Designing a minibinder against a Mov34/MPN/PAD-1 family protein

The target, a Hyphomicrobiales protein of this family or possibly one domain of it: MLLLLPSEIAQRFRRHLVEAGADEIGGILMGEQLSLGKFRIVDFSVDAGRRERDRFLRDMDHHAHTLRRFFERTGGDYERFNYLGEWHSHPRFSVAPSSTDLCSMQAMVDGDEGIAFAALLILKLRRRDRLQASATLFTTGQHPGTIPFLQEADCDRPT

The starting binder, 67 residues long: SVKEELREFAEAFRKDLDNNNTRVVAILIRQFRQFAEEIDDDEEKEEVDQLAKELIDRLPDKNFRLV

Predicted starting complex, target first:
Amino acid sequence: MLLLLPSEIAQRFRRHLVEAGADEIGGILMGEQLSLGKFRIVDFSVDAGRRERDRFLRDMDHHAHTLRRFFERTGGDYERFNYLGEWHSHPRFSVAPSSTDLCSMQAMVDGDEGIAFAALLILKLRRRDRLQASATLFTTGQHPGTIPFLQEADCDRPT
Amino acid sequence: SVKEELREFAEAFRKDLDNNNTRVVAILIRQFRQFAEEIDDDEEKEEVDQLAKELIDRLPDKNFRLV
Repeated sequence: MLLLLPSEIAQRFRRHLVEAGADEIGGILMGEQLSLGKFRIVDFSVDAGRRERDRFLRDMDHHAHTLRRFFERTGGDYERFNYLGEWHSHPRFSVAPSSTDLCSMQAMVDGDEGIAFAALLILKLRRRDRLQASATLFTTGQHPGTIPFLQEADCDRPT
Repeated sequence: SVKEELREFAEAFRKDLDNNNTRVVAILIRQFRQFAEEIDDDEEKEEVDQLAKELIDRLPDKNFRLV
């Protein structure tokens, strides 16, 4: 599996991470399937912050609303444009997934809801607001695997 | 109440099924069940679990594929 990050999406991530500072933020990822196993990140949400019971319901409503607007914008082409996974930031430590991250995502894809796979993207800002990231694929009944992740610099060609 | 909020959420899921976006419905059911684990009342928790199972039983094949 390959995951691509367009420069305009990366710039949106950077703005949110700068605003959040040392606070962890996250949300859902929406993607475009370019070919089998090749996905581009085309949108994401930002959750409202710390979880309390009432905020959890608002976060669920926010995800549903975000997804519906995304599908309106992409013409209901669910085989090409759909939910891809989750993201969050590690502002104070490495972009490697924690054991909690791994267990939570694996429980999602191993559930009886039939979510066959999902990606986890973990981000941080480095010096001069450079993005650093890790990407992990979770698949039903399989161990998580690190996946290739490419940031598109201006249009295309990171060398 | 929590029950009323959950029933509103379940009604929204039924509308999404009409649009044949089964992957998103599965994701939203998952998030719904994660919320339900925060419920203290065992009877309410069981009602939420039963509602989720009913919605899952209505899901056809999923939309996104790796292969």

The site includes a helical stretch of the target from F56 to F71, the nearby Y78 and Y83, and a loop bearing acidic D112 and E113. The binder meets it with its first two helices, the loop between them and its tail. Every structure and binding outcome here is computed, not measured.

1. Problem: Would swapping the starting design for N21→D/I27→F/R33→Y improve predicted binding? Solution: No, it is a setback, with no reliable pose. Originally, binder N21 hydrogen-bonds to target N82, I27 rests against target Y83 and I115, and R33 pairs with target D112 and E113. Losing those salt bridges may hurt, but the three substitutions cannot be separated.

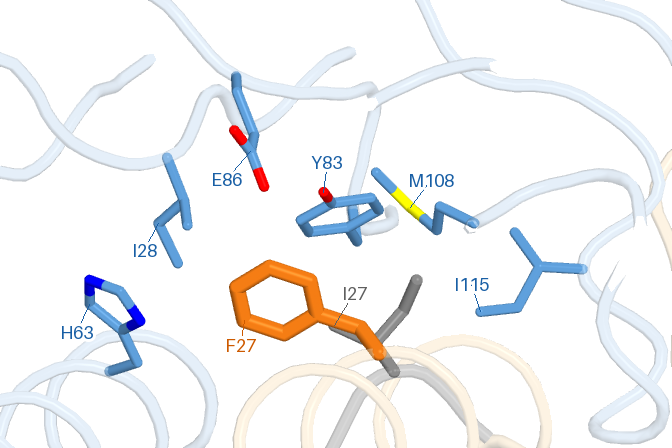
I27→F overlaid on the earlier pose near target Y83 and I115, with the old side chain gray, the new one orange and target residues blue. Each close-up shows one of several predicted models, with close polar atoms joined by dashes; the description keeps to bonds found in a majority of the models.

2. Problem: If we introduce E5→F/F32→W/Q34→V, should we expect improvement? Solution: No, expect a decline. These binder positions only graze target L57, M60 and F56, respectively. The candidate cannot be placed confidently, and such light contacts do not explain why.

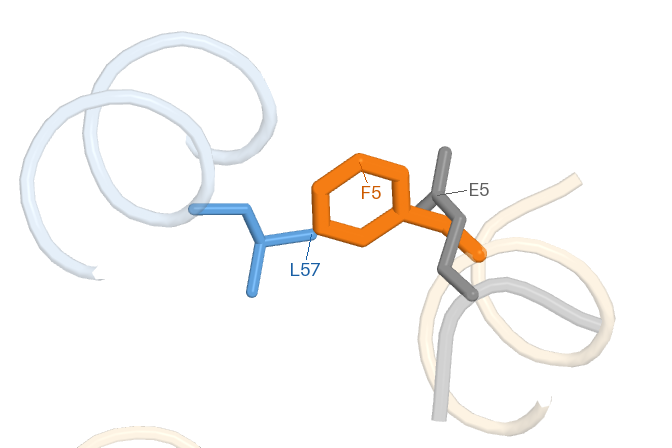
E5→F beside target L57.

3. Problem: What does V67→A do to the modelled interaction? Solution: Nothing notable. The binder's last residue brushes target L36 as either valine or alanine, so its size seems to matter little. The starting design stays.

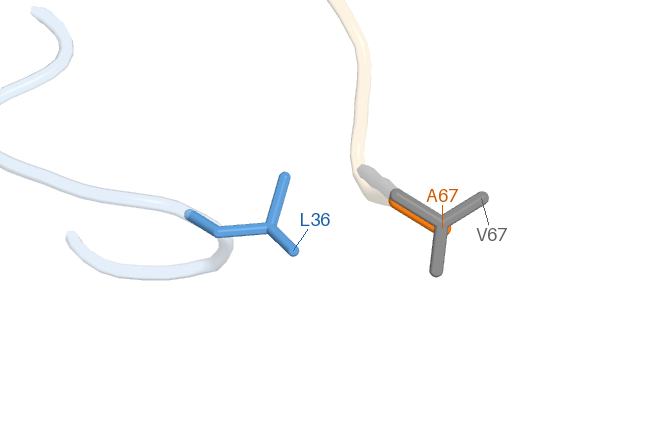
V67→A beside target L36.

4. Problem: Does N19→F/N20→F/N63→I reduce affinity? Solution: Yes, predicted affinity falls, and the pose becomes uncertain. All three binder asparagines lie near target Y78, though only N19 packs against it. Greasy side chains may suit these mostly loop positions poorly, but no single one can be blamed.

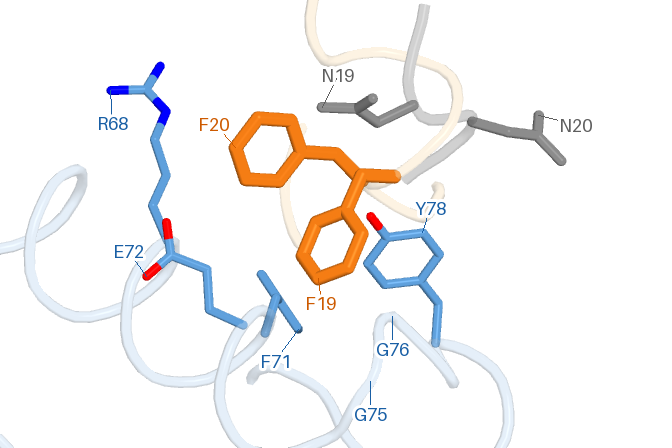
N19→F/N20→F overlaid on the earlier pose near target F71 and Y78.

5. Problem: Up, down or flat: how does F32→L affect predicted binding? Solution: Down, with no dependable pose. Binder F32 makes only glancing contact with target M60, which hardly explains the loss. Its ring may help support the binder's own fold.

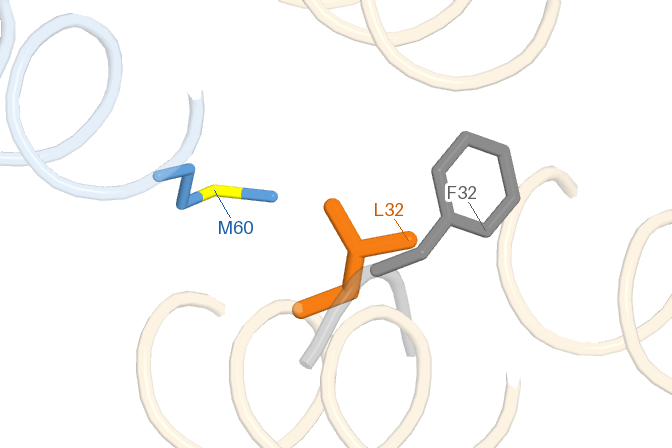
F32→L beside target M60.

6. Problem: Would swapping the running best for R30→T improve the computed fit? Solution: No, it is a lateral change. In the binder's second helix, threonine keeps arginine's contacts with target M108 and E113 but loses I115. The pose shifts, trading contacts around target F71 and Y78 for no net benefit. R30 stays.

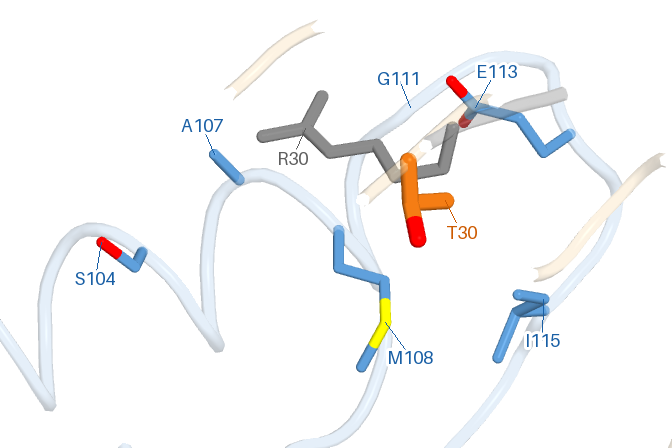
R30→T near target M108, E113 and I115.

7. Problem: If we introduce N20→R, should the binder improve? Solution: No, expect no meaningful change. Asparagine in this binder loop skims target Y78, while arginine finds no lasting partner. The added charge apparently has nothing to work with, and it is not kept.

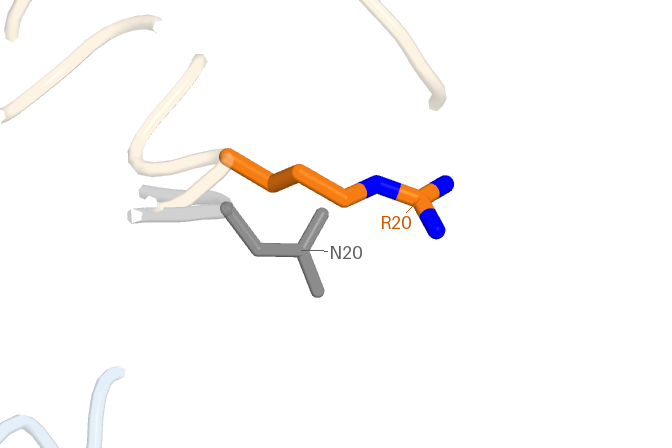
N20→R, with no target residue close enough to draw.

8. Problem: What does R23→M do to the interaction? Solution: It tightens it in the prediction. Arginine, early in the binder's second helix, hydrogen-bonds to the backbone of target Y83 and F117. Methionine instead lies against target F71 and Y78, and the pose shifts so that binder F9 gains target L57 and D61. A flexible, uncharged side chain plausibly suits these aromatics better. This becomes the running best.

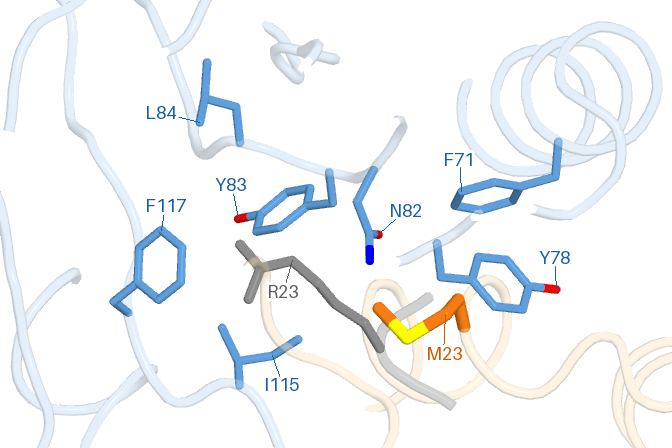
R23→M among target F71, Y78, Y83 and F117.

9. Problem: Does F9→N/V24→Y/L66→V reduce affinity? Solution: Yes, predicted affinity drops sharply, and no trustworthy pose emerges. Binder F9 covers target L57, M60 and D61, V24 fits against target L67, R68 and F71, and L66 touches target F39 and F117. Shrinking F9 and enlarging V24 could both spoil the packing, though neither is tested alone.

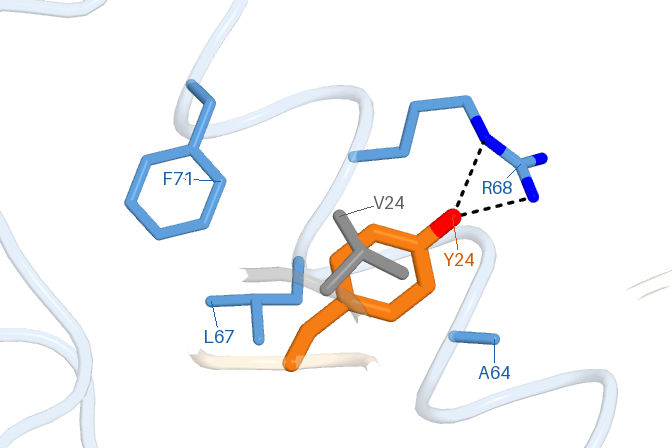
V24→Y near target A64, L67, R68 and F71.

10. Problem: Up, down or flat: how does L28→F affect predicted binding? Solution: Up, by a lot. Leucine in the binder's second helix contacts target H63, A64 and L67. Phenylalanine keeps the first two and trades L67 for M60, its broad ring probably filling this surface more completely. Binder N21 also gains a hydrogen bond to target Y78. The candidate becomes the running best.

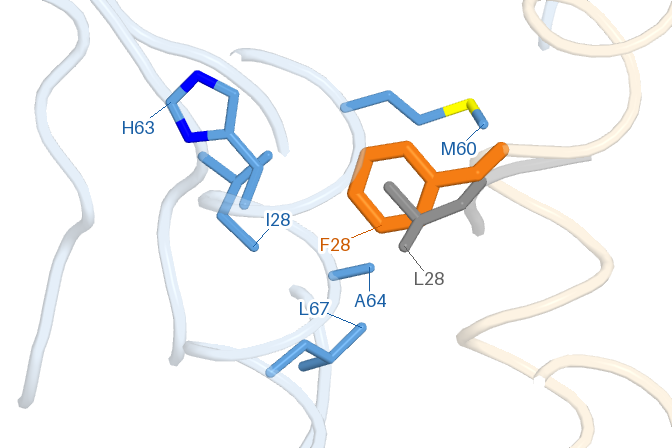
L28→F near target M60, H63, A64 and L67.

11. Problem: Would swapping the running best for R30→H improve predicted binding? Solution: No, it is a large setback. Binder R30 now only grazes target M108 and E113, whereas histidine packs against both and hydrogen-bonds to E113. The added contacts do not explain the decline, although a rigid ring may fit awkwardly here.

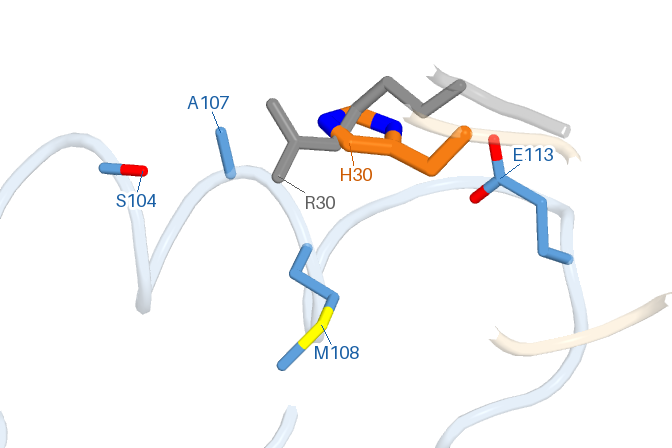
R30→H near target M108 and E113.

12. Problem: If we introduce L6→E/F9→H/V24→T, should we expect improvement? Solution: No, expect a steep decline. Binder position 6 loses its faint contact with target L57, H9 trades packing for a hydrogen bond to target D61, and T24 no longer reaches target F71. Hydrogen bonds to target Y78 also disappear. Together, the polar replacements seem to give up valuable hydrophobic contact.

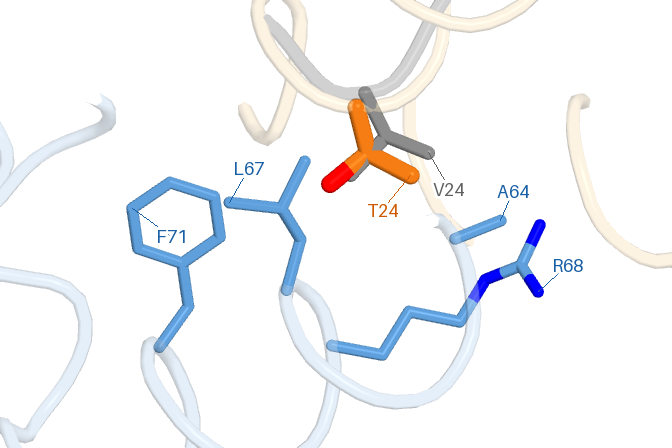
V24→T near target A64, L67, R68 and F71.

13. Problem: What does N21→A do to the modelled interaction? Solution: It loosens it greatly, leaving the pose unresolved. In the loop between the binder's first two helices, N21 touches target F71 and hydrogen-bonds to Y78. Alanine's side chain cannot make that bond, which may help hold the loop in place.

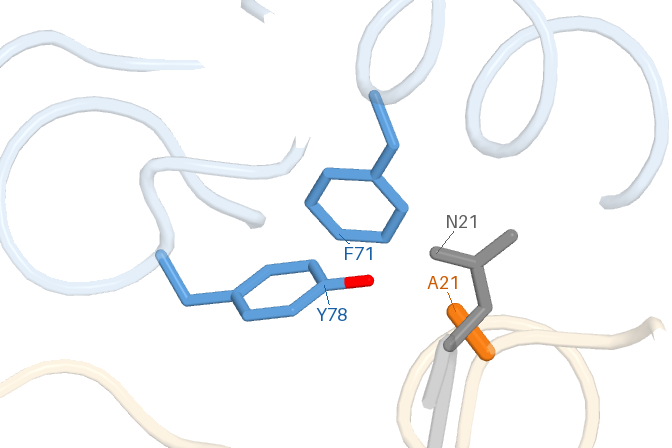
N21→A beside target F71 and Y78.

14. Problem: Does R30→Y reduce affinity? Solution: Yes, predicted affinity falls a long way. Tyrosine packs against target A107, M108 and E113, but binder N21 loses target F71 and M23 loses target Y83. With histidine also costly and threonine tolerated in an earlier design, ring shape looks a likelier problem than lost charge alone.

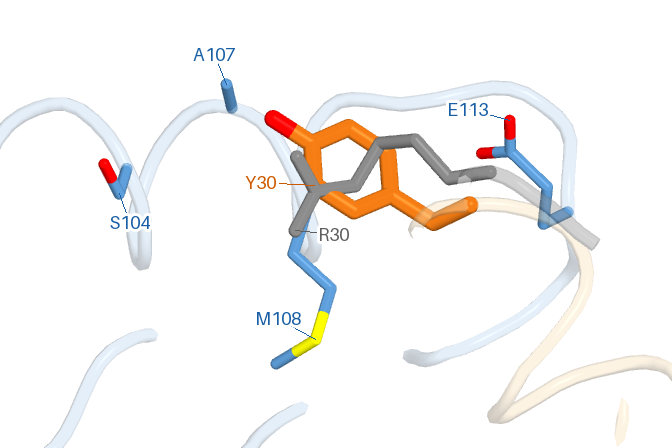
R30→Y near target A107, M108 and E113.

15. Problem: Up, down or flat: how does N21→Y affect predicted binding? Solution: Far down. Tyrosine spreads across target R68, F71 and Y78 but lacks asparagine's hydrogen bond to Y78. Since both a smaller and a larger replacement fare badly, the binder loop probably depends on asparagine's particular shape and bonding.

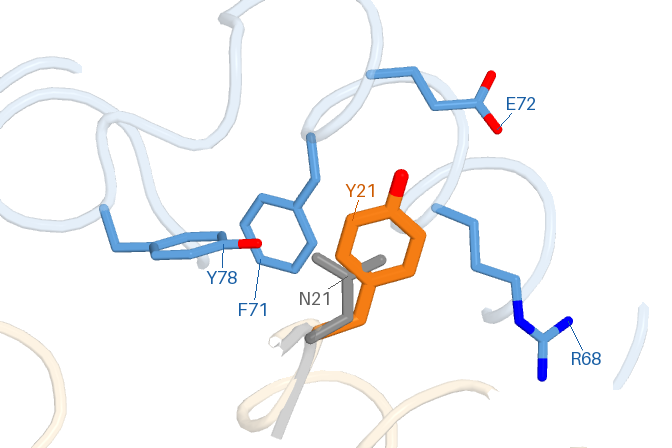
N21→Y near target R68, F71 and Y78.

16. Problem: Would swapping the running best for A26→Q/I27→V/L66→N improve predicted binding? Solution: Yes, it is an improvement. Binder Q26 adds hydrogen bonds to the backbone of target E113 and G114, and V27 retains target Y83. In the tail, N66 trades packing on target F39 for a hydrogen bond to target Q33, while binder K62 gains bonds to the backbone of target V109 and G111. Exposed loop backbone suits such polar partners, though the credit belongs to the set. All three substitutions carry forward.

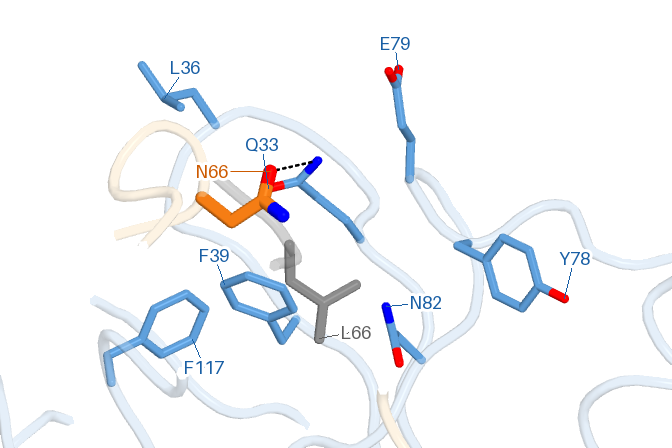
L66→N near target Q33, F39 and F117.

17. Problem: If we introduce I56→R, should the binder improve? Solution: No, expect little change. Isoleucine in the binder's third helix scarcely reaches target D112, while arginine forms a salt bridge and a backbone hydrogen bond with it. Competition from water may offset the gain. I56 stays.

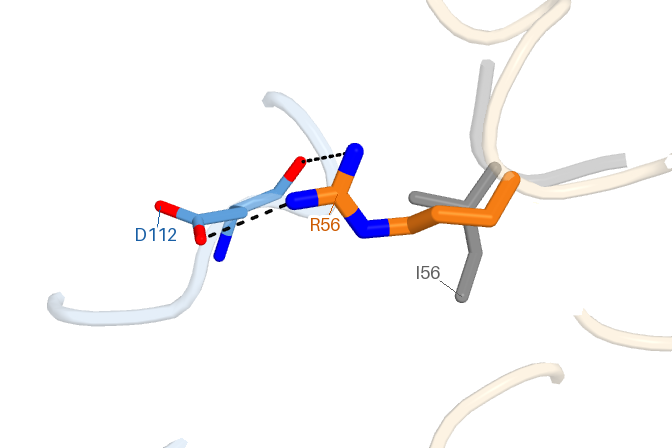
I56→R beside target D112.

18. Problem: What does A12→D/K62→S/R65→M do to the interaction? Solution: It holds steady in the prediction. Binder D12 sits near the like-charged target D61, and S62 gives up lysine's hydrogen bonds. M65 trades a salt bridge with target E79 for wider packing that includes target F39 and F117. Gains and losses may cancel, and none of the three is kept.

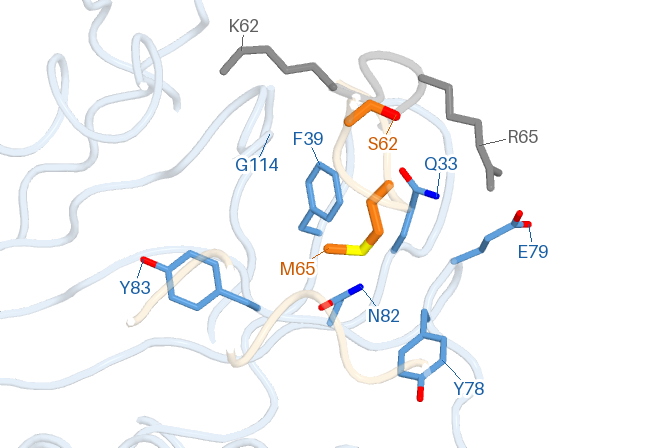
R65→M/K62→S near target F39, E79 and G114, with the old binder overlaid on the new pose.

19. Problem: Does R65→F reduce affinity? Solution: No, predicted affinity seems steady. Phenylalanine in the binder's tail loses the salt bridge to target E79 but spreads over target Q33, F39, N82 and F117. The extra packing may merely replace what is lost, so R65 stays.

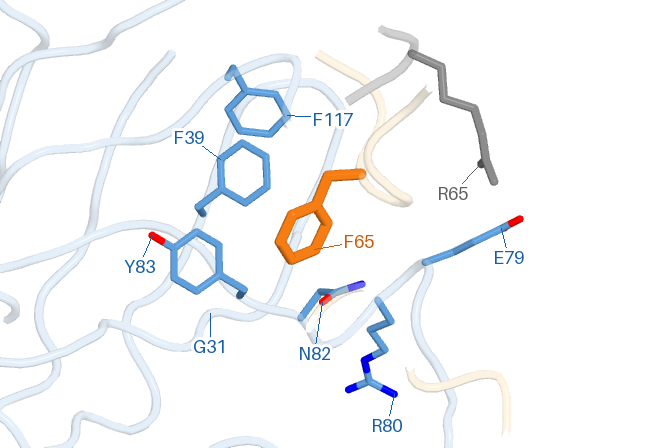
R65→F near target F39, E79 and F117, with the old binder overlaid on the new pose.

The overall best is candidate 16, carrying R23→M/A26→Q/I27→V/L28→F/L66→N. It is predicted to bind far better than the starting design, with a confidently modelled interface.

Its sequence: SVKEELREFAEAFRKDLDNNNTMVVQVFIRQFRQFAEEIDDDEEKEEVDQLAKELIDRLPDKNFRNV

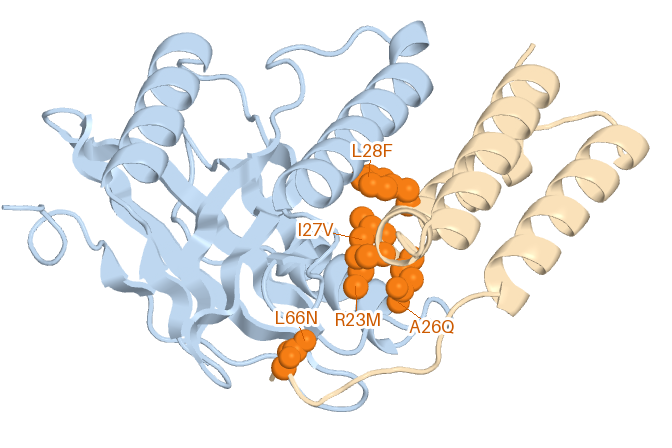
The final complex, with the target pale blue, the binder pale orange and the side chains changed from the start shown as orange spheres.

For this target, the predictions favor a hydrophobic center with well-placed polar groups around it. The clearest gains come from phenylalanine at binder position 28, against target M60, H63 and A64, and methionine at 23, beside target F71 and Y83. Binder F9, V24 and F35 extend that packing, although F9 and V24 were changed only in combinations and F35 not at all.

Around this center, the predictions favor asparagine at binder position 21 for target Y78, and keeping F32 despite its slight contact. Binder R30 and R33 complement target E113, with R33 also reaching D112. Q26, V27 and N66 are supported as a group.

They argue against histidine or tyrosine at binder position 30, alanine or tyrosine at 21, and making the hydrophobic face more polar. Extra contacts at binder positions 56 and 65 bring no predicted benefit, so touching more of the target is not by itself a reason to keep a substitution.